# Replacements in an antibody Fv modeled against Helicobacter acyl carrier protein

The target is a Helicobacter acyl carrier protein, or possibly one domain of it. Its site spans helices and adjoining loops, where hydrophobic side chains lie among polar and charged ones.

Target sequence: MEIVEKLFQEIGREDVTRDMEDLLEDGIIDSVDVIAFLSAAEKYYNKPISADFIEFDSFSNFANIRAMLDRALQGQ

Starting Fv: VH: QVQLQQPGAELVMPGASVKLSCKASGYTSSKSSWHWVKQRPGEGLEWIGEIDTEDGNTNDNQKFKGKATLTVDKSSSTAYMQLSSLTSEDSAVYYCAREEYVTILTINMGYWGQGTSVTVSS VL: DIQMTQSPSSLSASLGGKVTITCKASQDILLIVAWYQHKPGKGPRLLIHYRGALAPGIPSRFSGSGSGRDYSFSISNLEPVDIATYYCLQWFRPNTFGAGTKLELK

Folding the sequences together gives this model.
């Protein structure tokens, strides 16, 4: 199971799938979903995720979310 | 610098309605909700509900269904809460609040008004 | 709805001391808790936002911690300006304040 899918499942958003685009821009996910996702990711990796790695388009799609996670986790 | 302006006080008759306002200035994000919070004398804070600025959708505390109606006027950067069928239980301070954003990260209720004191006369 | 059980309802402490306030959620809230200070005649003030982060301009003698359902808020090196009522807020789904803790100085 792809990790971004798993993390959305952890926050109760099994309805968010890898083929979706403009997730935040189109209101498919909201700001609380973003925060919950980050909390689930920190729990999974047992590492903090700094807001410095979060860009305006970081939550637009799975590829962008994965790139954000890669940037945030490599610096630790 | 963000400010949320609320009238200081409202004196109203039982059974009437009152429409409370909250005007934002210095706020730059178009993506945020307006929140309303009640505090009766000697009691704690109680969340009433929120309204999305862009689509007007609300998320309400079920306890206030039928009591509070939330609206927003985007052009004036003003949110409103109408309280209907007023009783002494509605005598309270009512706060408005807005989310703070850092990039796309939301900080819930980071900005607050000073509150409007509503007194329902006997 | 998610319930927040805040303890204690009131406490007294000495200047320079440390106090700890707790909130227990009725379910996992994924660190999506905030802590507010409220003084009479003023709007509430955000102290700690999600994941224990200090709000801008809040001194480090305030701290928040916890996970799952169990969360704590502490004030060290107490000052007279800390006399207030303190509230936790879960904002995972949708928003619930704790009942509040009134802090008094001895």
């Amino acid at each position: 199971m792809e990790i971004v899918e798993k993390l959305f499942q952890e926050i109760g958003r099994e309805d968010v799938t890898r083929d979706m685009e403009d997730l935040l821009e189109d209101g498919i996910i909201d700001s609380v979903d973003v925060i919950a996702f980050l909390s689930a990711a920190e729990k999974y990796y047992n590492k903090p995720i700094s807001a410095d790695f979060i860009e305006f388009d970081s939550f637009s799609n799975f590829a962008n979310i994965r790139a954000m996670l890669d940037r945030a986790l490599q610096g630790q | 610098q963000v400010q949320l302006q609320q009238p200081g006080a409202e004196l109203v008759m039982p059974g009437a309605s009152v429409k409370l306002s909250c005007k934002a200035s210095g706020y730059t994000s178009s993506k945020s909700s307006w929140h309303w919070v009640k505090q009766r004398p000697g009691e704690g804070l109680e969340w009433i509900g929120e309204i999305d600025t862009e689509d007007g959708n609300t998320n309400d505390n079920q306890k206030f269904k039928g009591k509070a109606t939330l609206t927003v006027d985007k052009s004036s950067s003003t949110a409103y809460m109408q309280l209907s069928s007023l009783t002494s239980e509605d005598s309270a301070v009512y706060y408005c609040a807005r989310e703070e954003y850092v990039t796309i990260l939301t900080i819930n209720m980071g900005y607050w008004g000073q509150g409007t004191s509503v007194t329902v006369s006997s | 709805d998610i319930q927040m059980t805040q303890s204690p309802s009131s406490l007294s402490a000495s200047l320079g001391g440390k106090v700890t306030i707790t909130c227990k959620a009725s379910q996992d809230i994924l660190l999506i808790v905030a802590w507010y200070q409220h003084k009479p005649g003023k709007g509430p003030r955000l102290l700690i936002h999600y994941r224990g982060a200090l709000a801008p301009g809040i001194p480090s003698r305030f701290s928040g911690s916890g996970s799952g359902r169990d969360y704590s808020f502490s004030i060290s090196n107490l000052e007279p300006v800390d006399i207030a009522t303190y509230y936790c807020l879960q904002w995972f789904r949708p928003n619930t304040f704790g009942a509040g803790t009134k802090l008094e100085l001895k």

Binder residues are marked HC (heavy chain) or LC (light chain), and unmarked residues are the target's. Numbering is sequential along each chain and follows no antibody scheme. All structures and binding effects are computed estimates, untested by experiment.

Initially, CDR-H3 meets L24, S31, V34 and the loop around I54, while the LC loops cover I11 and the helix from V32 to E42. Each mutant derives from the incumbent, the best design so far.

(1) Assessed with Y to R at HC position 101, L to D at HC position 105 and R to K at LC position 93, the binder is predicted to underperform the incumbent by far. It cannot be placed reliably on the target. HC L105 normally rests against V34, where a carboxylate may be poorly tolerated, but the three effects are not separable.

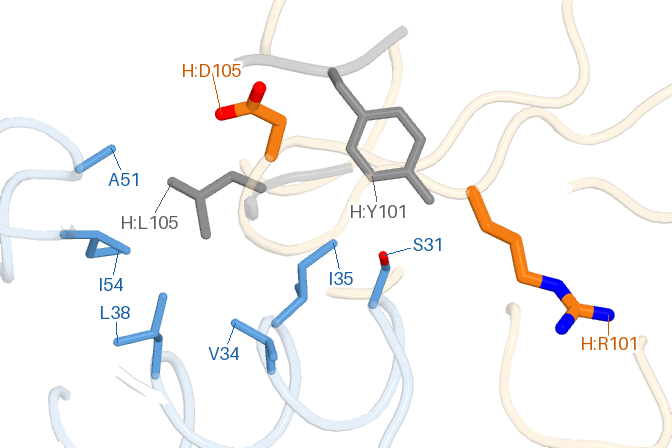
L to D at HC position 105 and Y to R at HC position 101 (old gray, new orange), with target S31, V34 and I35 (blue). These views use one predicted model apiece and draw its polar contacts as dashes; the description keeps to bonds found in a majority of the models.

(2) The mutant with T to W at HC position 103, L to T at HC position 105 and R to A at LC position 51 is expected to lose much affinity. No dependable binding geometry emerges. The original residues contact E55 and F56, V34, and E42 and I49, respectively. Removing the salt bridge to E42 is one plausible cause.

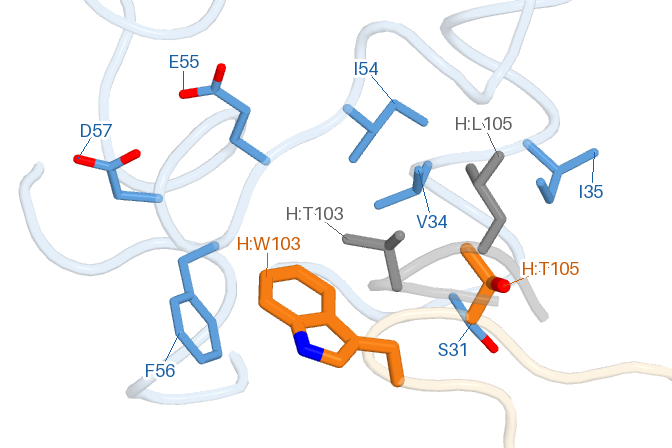
L to T at HC position 105 and T to W at HC position 103, with V34, E55 and F56.

(3) The prediction for L to Y at HC position 105 with F to L at LC position 92 flags a possible large affinity loss. HC Y105 lies against S31 and I35 instead of V34, and LC L92 lacks the phenylalanine's faint contact with I11. LC R51 also loses its hydrogen bond to the I49 backbone. Neither replacement can be blamed individually here.

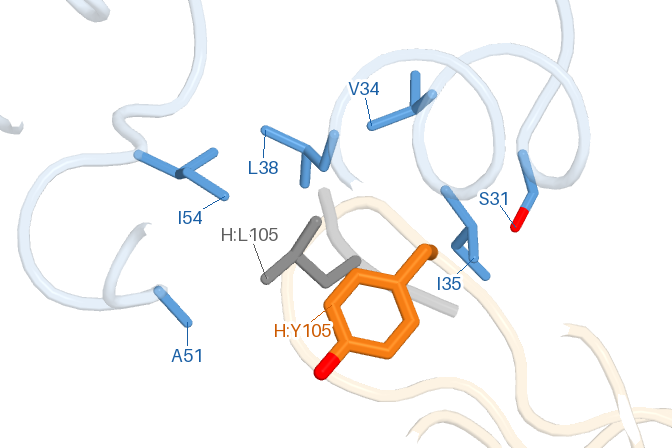
L to Y at HC position 105, with S31, V34 and I35.

(4) Relative to the incumbent, Y to L at HC position 101 with Y to D at LC position 50 is predicted to bind far worse. HC position 101 makes no persistent contact in either form, and LC position 50, in CDR-L2, remains against I35. Putting a charge beside that hydrophobic side chain may carry a desolvation cost.

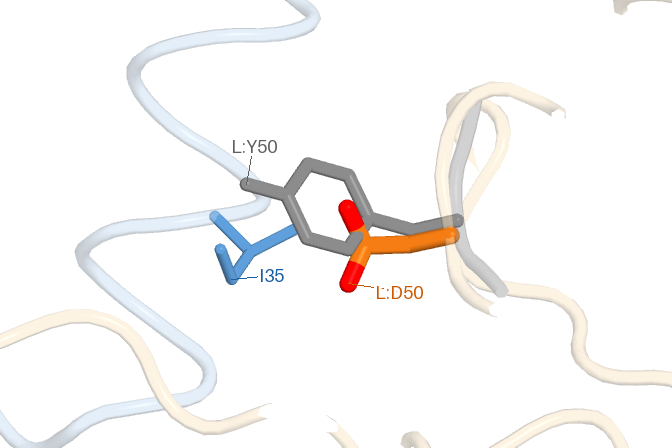
Y to D at LC position 50, with I35.

(5) In silico, R to A at LC position 51 lowers affinity sharply. The arginine, in CDR-L2, lies along E42, forms a salt bridge with it and hydrogen-bonds to the I49 backbone. Alanine's side chain can make neither bond, and the mutant has no reliable placement. This suggests a polar anchor, whose removal could also account for mutant 2.

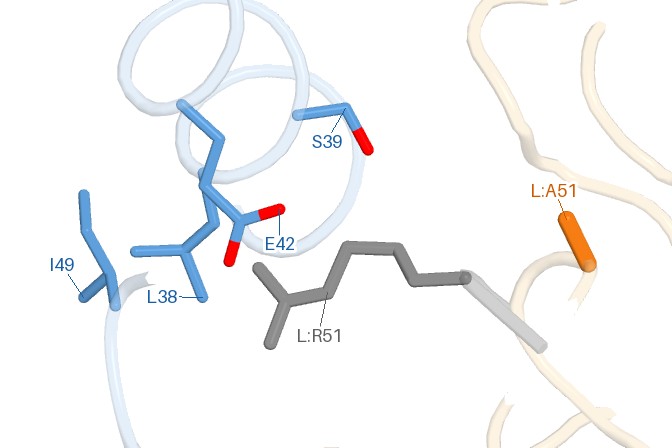
R to A at LC position 51, overlaid on the incumbent's pose, with E42 and I49.

(6) Assessed with L to I at HC position 105 and F to G at LC position 92, the binder falls far below the incumbent in predicted affinity. Previously, the leucine meets V34 and the phenylalanine grazes I11, V32 and A36; the new contacts are uncertain. Glycine may loosen CDR-L3, or isoleucine's branching may disturb CDR-H3.

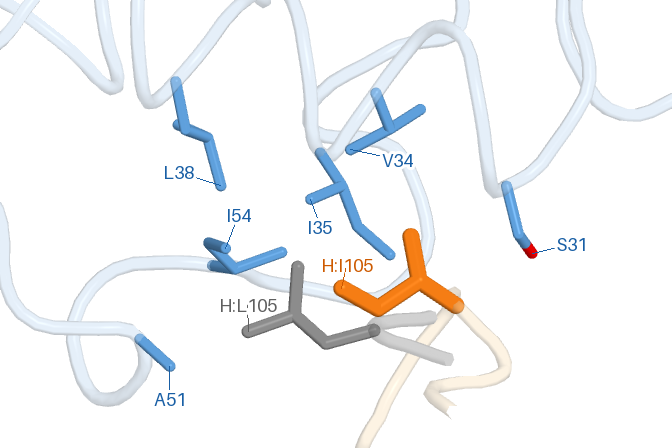
L to I at HC position 105, with V34, I35 and L38.

(7) The mutant with I to Y at LC position 32 is expected to lose substantial affinity. The isoleucine, in CDR-L1, sits against I35 and A36 on the helix face. The tyrosine form yields no trustworthy complex, perhaps because its ring is too large for that space.

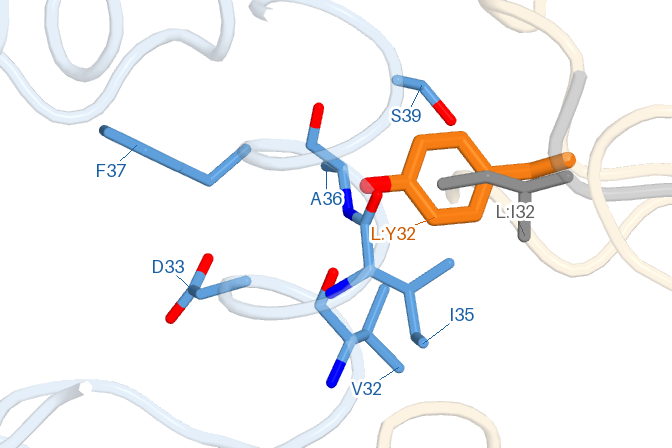
I to Y at LC position 32, overlaid on the incumbent's pose, with I35 and A36.

(8) For R to Y at LC position 93, modeling flags a possible large affinity loss. The arginine, in CDR-L3, only brushes I11, and tyrosine has no lasting contact. These contacts do not explain so large an effect, although losing a positive charge near D33 might contribute.

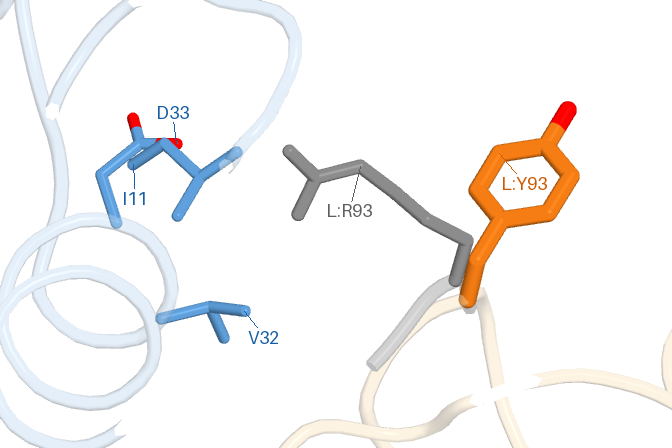
R to Y at LC position 93, with I11, V32 and D33.

(9) Relative to the incumbent, L to I at LC position 30 is predicted to bind much worse. The leucine, in CDR-L1, contacts I11 and A36 while its backbone hydrogen-bonds to S39. With isoleucine, no convincing arrangement is found. The two are isomers, so branching nearer the backbone is a likelier problem than size.

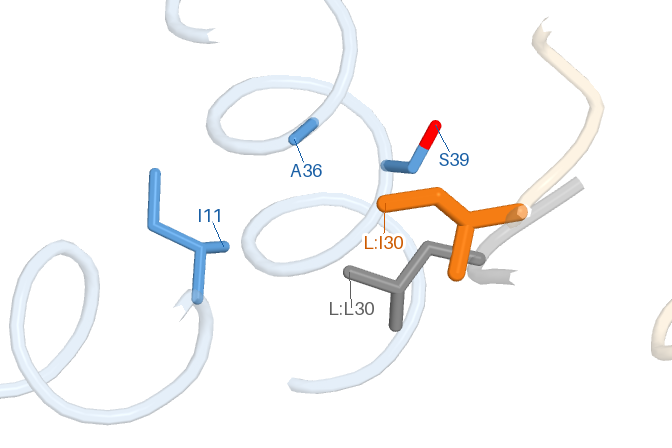
L to I at LC position 30, with I11, A36 and S39.

(10) Assessed with T to W at HC position 103, L to Y at HC position 105 and G to D at HC position 110, the binder is predicted to outperform the incumbent. HC W103 contacts I54 and E55 instead of E55 and F56, HC Y105 meets I35 instead of V34, and HC position 110 still has no stable contact. Elsewhere, HC Y101 reaches S31 and LC Y50 gains hydrogen bonds to S39 and the I35 backbone, while HC I104 leaves F56. The larger aromatics may reseat the Fv favorably, though no replacement is isolated. All three are carried forward.

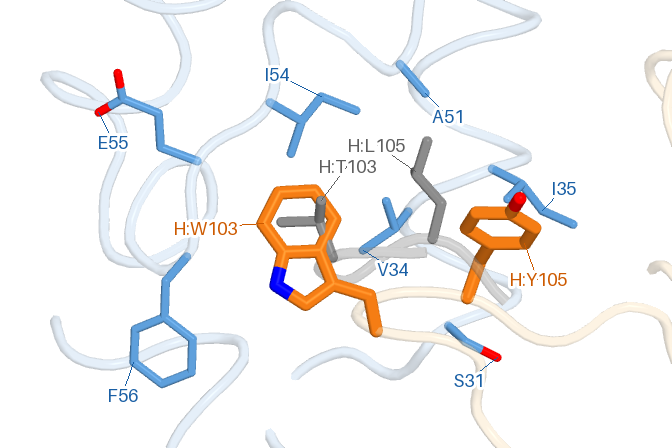
L to Y at HC position 105 and T to W at HC position 103, with I35, I54 and E55.

(11) The mutant with F to L at LC position 92 is expected to lose affinity. In this incumbent the ring rests on I11 and A36, whereas leucine merely skims V32 and A36. Its shorter reach probably leaves hydrophobic surface uncovered, and may also contribute in mutant 3.

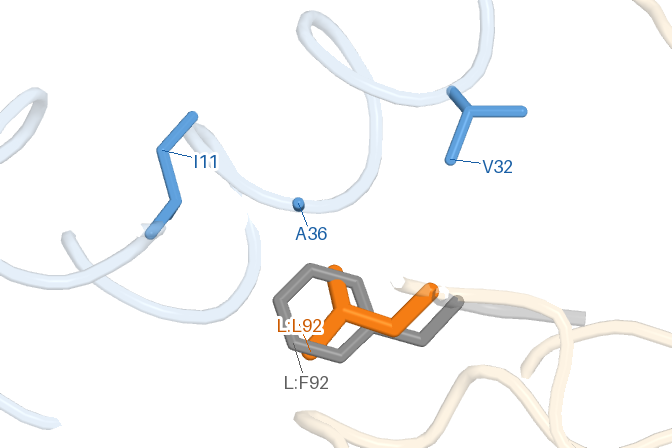
F to L at LC position 92, with I11, V32 and A36.

(12) For L to F at LC position 30, modeling flags a possible affinity gain. Phenylalanine keeps the contacts with I11 and A36 and the backbone bond to S39, and extends to E10 and A40. The broader packing apparently outweighs a new approach of LC R93 to the like-charged R13. This mutant becomes the incumbent.

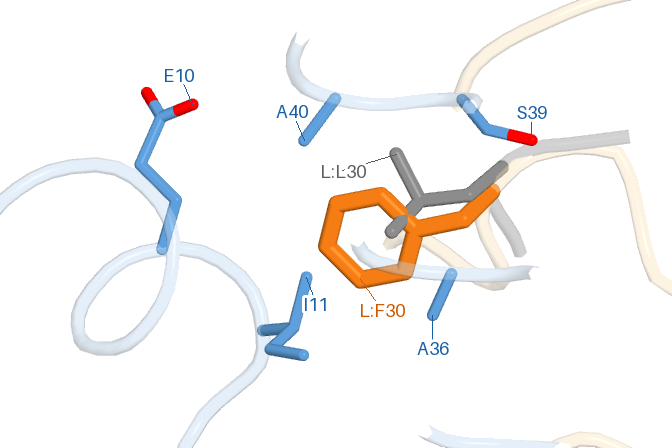
L to F at LC position 30, with E10, I11, A36 and A40.

(13) Relative to the incumbent, I to P at HC position 104 with W to Y at LC position 91 is predicted to bind better. Proline retains the contact with I54, LC Y91 touches V32 and I35 more lightly than tryptophan, and LC F92 leaves I11. The contacts do not explain the gain; proline might stiffen CDR-H3 in a suitable shape. Both replacements are kept.

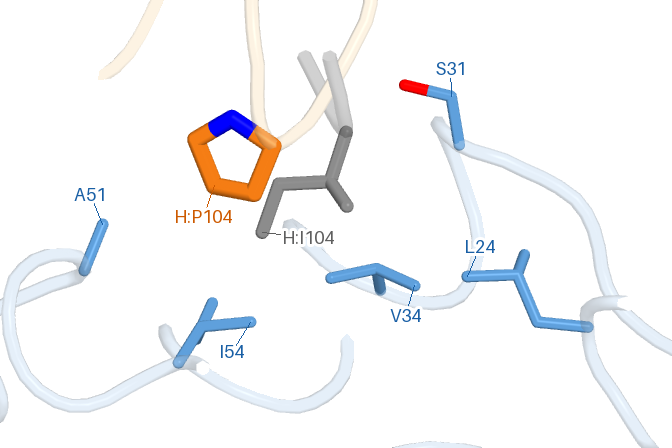
I to P at HC position 104, with L24, V34 and I54.

(14) In silico, F to Y at LC position 30 with R to N at LC position 93 lowers affinity steeply. LC R93 now forms a salt bridge with D33 and a hydrogen bond to the I11 backbone, and asparagine loses both. LC Y30 gains hydrogen bonds to E10 but leaves A40, while LC D28 nears the like-charged E10 and LC L31 parts from S39. The new bonds seem insufficient compensation.

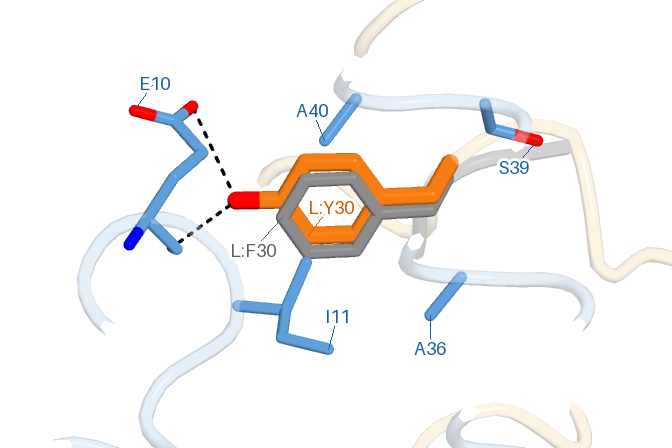
F to Y at LC position 30, with E10, I11 and A40.

(15) Assessed with D to Q at LC position 28, L to I at LC position 31 and Y to D at LC position 50, the binder is predicted to underperform the incumbent greatly. Its placement is unresolved. In the incumbent, LC D28 pairs with K43, LC L31 rests on S39, and LC Y50 bonds to S39 and the I35 backbone. Any could matter, although aspartate at LC position 50 also accompanies the loss in mutant 4.

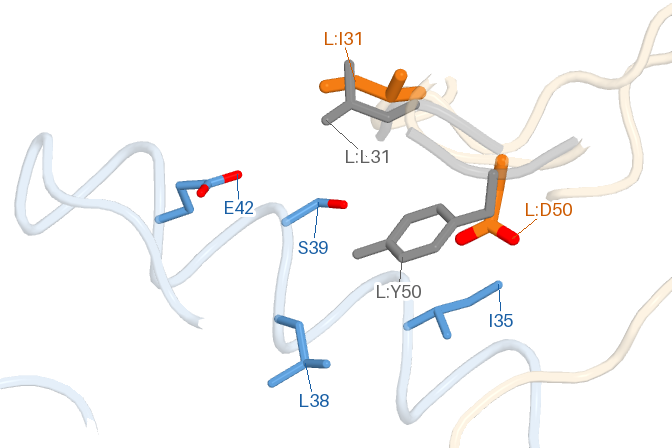
Y to D at LC position 50 and L to I at LC position 31, overlaid on the incumbent's pose, with I35 and S39.

(16) The mutant with Y to F at HC position 105 and R to G at LC position 93 is expected to lose affinity. HC F105 adds V34, A51 and I54 to its I35 contact, but glycine gives up the bonds to D33 and I11, and LC Y50 loses its hydrogen bonds. The polar losses appear to exceed the packing gain.

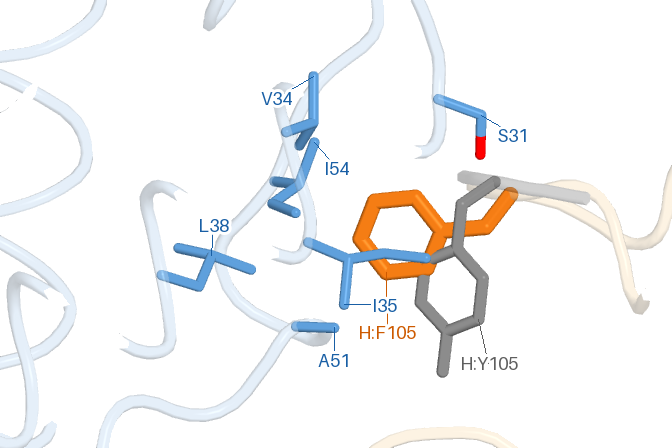
Y to F at HC position 105, with V34, I35, A51 and I54.

(17) For T to Y at HC position 106, F to Y at LC position 30 and R to S at LC position 93, modeling flags a possible large affinity loss. HC Y106 lies against S31 and keeps the backbone hydrogen bond, but loses the side-chain one. LC Y30 bonds to E10, this time retaining A40, while LC S93 holds no stable contact. LC D28 and LC L31 shift as in mutant 14, suggesting a shared cause in the tyrosine at LC position 30, the missing arginine, or both.

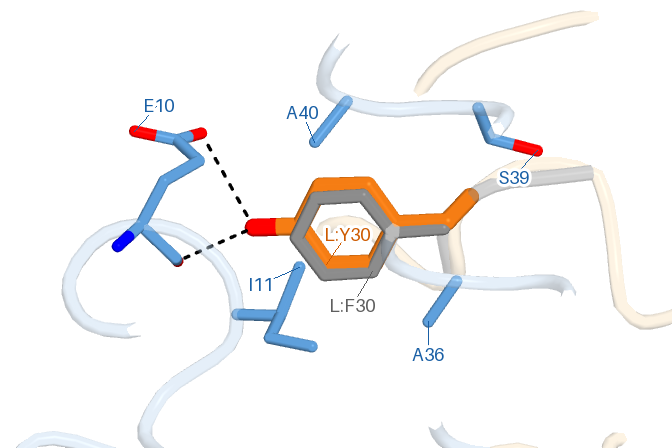
F to Y at LC position 30, with E10, A36 and A40.

(18) Relative to the incumbent, Y to N at HC position 105, T to Q at HC position 106 and F to E at LC position 92 together are predicted to bind far worse. The original residues engage I35, S31 and A36, respectively, and the mutant settles into no credible complex. Trading aromatic rings for polar or charged groups probably suits this hydrophobic face poorly.

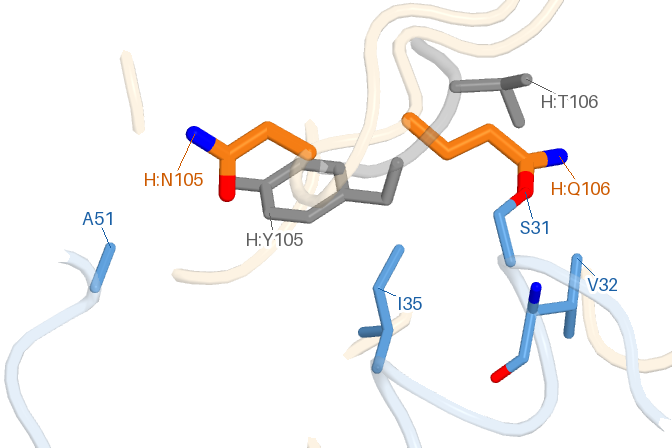
T to Q at HC position 106 and Y to N at HC position 105, with S31, V32 and I35.

The best design overall is mutant 13, which has a confidently modeled interface and is predicted to bind far better than the start. It carries HC W103, HC P104, HC Y105, HC D110, LC F30 and LC Y91.

Final Fv: VH: QVQLQQPGAELVMPGASVKLSCKASGYTSSKSSWHWVKQRPGEGLEWIGEIDTEDGNTNDNQKFKGKATLTVDKSSSTAYMQLSSLTSEDSAVYYCAREEYVWPYTINMDYWGQGTSVTVSS VL: DIQMTQSPSSLSASLGGKVTITCKASQDIFLIVAWYQHKPGKGPRLLIHYRGALAPGIPSRFSGSGSGRDYSFSISNLEPVDIATYYCLQYFRPNTFGAGTKLELK

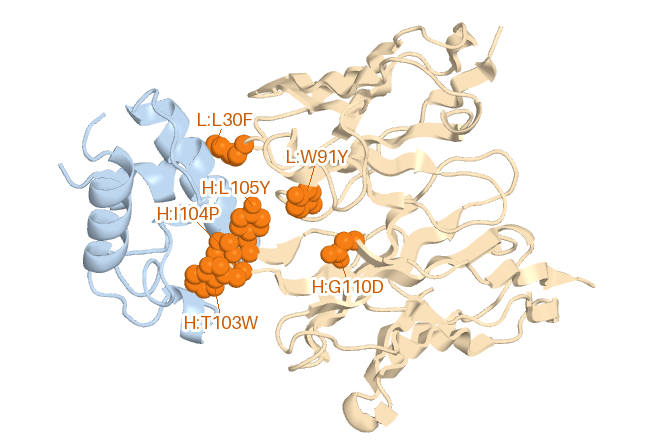
The final complex, with the target pale blue, the binder pale orange and side chains differing from the start as orange spheres.

For this target, the predictions favor hydrophobic coverage of I11, I35, A36 and I54, bordered by polar bonds. Single replacements support phenylalanine at LC positions 30 and 92, a compact isoleucine at LC position 32, and arginine at LC positions 51 and 93, facing E42 and D33. Combined replacements give less direct support to aromatics at HC positions 103 and 105 with proline between them, hydroxyl-bearing LC Y50 and HC T106 opposite S39 and S31, and acidic LC D28 opposite K43. The separate value of HC D110 and LC Y91 is unknown.

The predictions disfavor removing either arginine, branching close to the backbone at LC position 30, a bulky ring at LC position 32 and a smaller side chain at LC position 92. Mutants that place carboxylates against the hydrophobic helix face also fare poorly, and added contacts bring no predicted gain when established salt bridges are lost with them.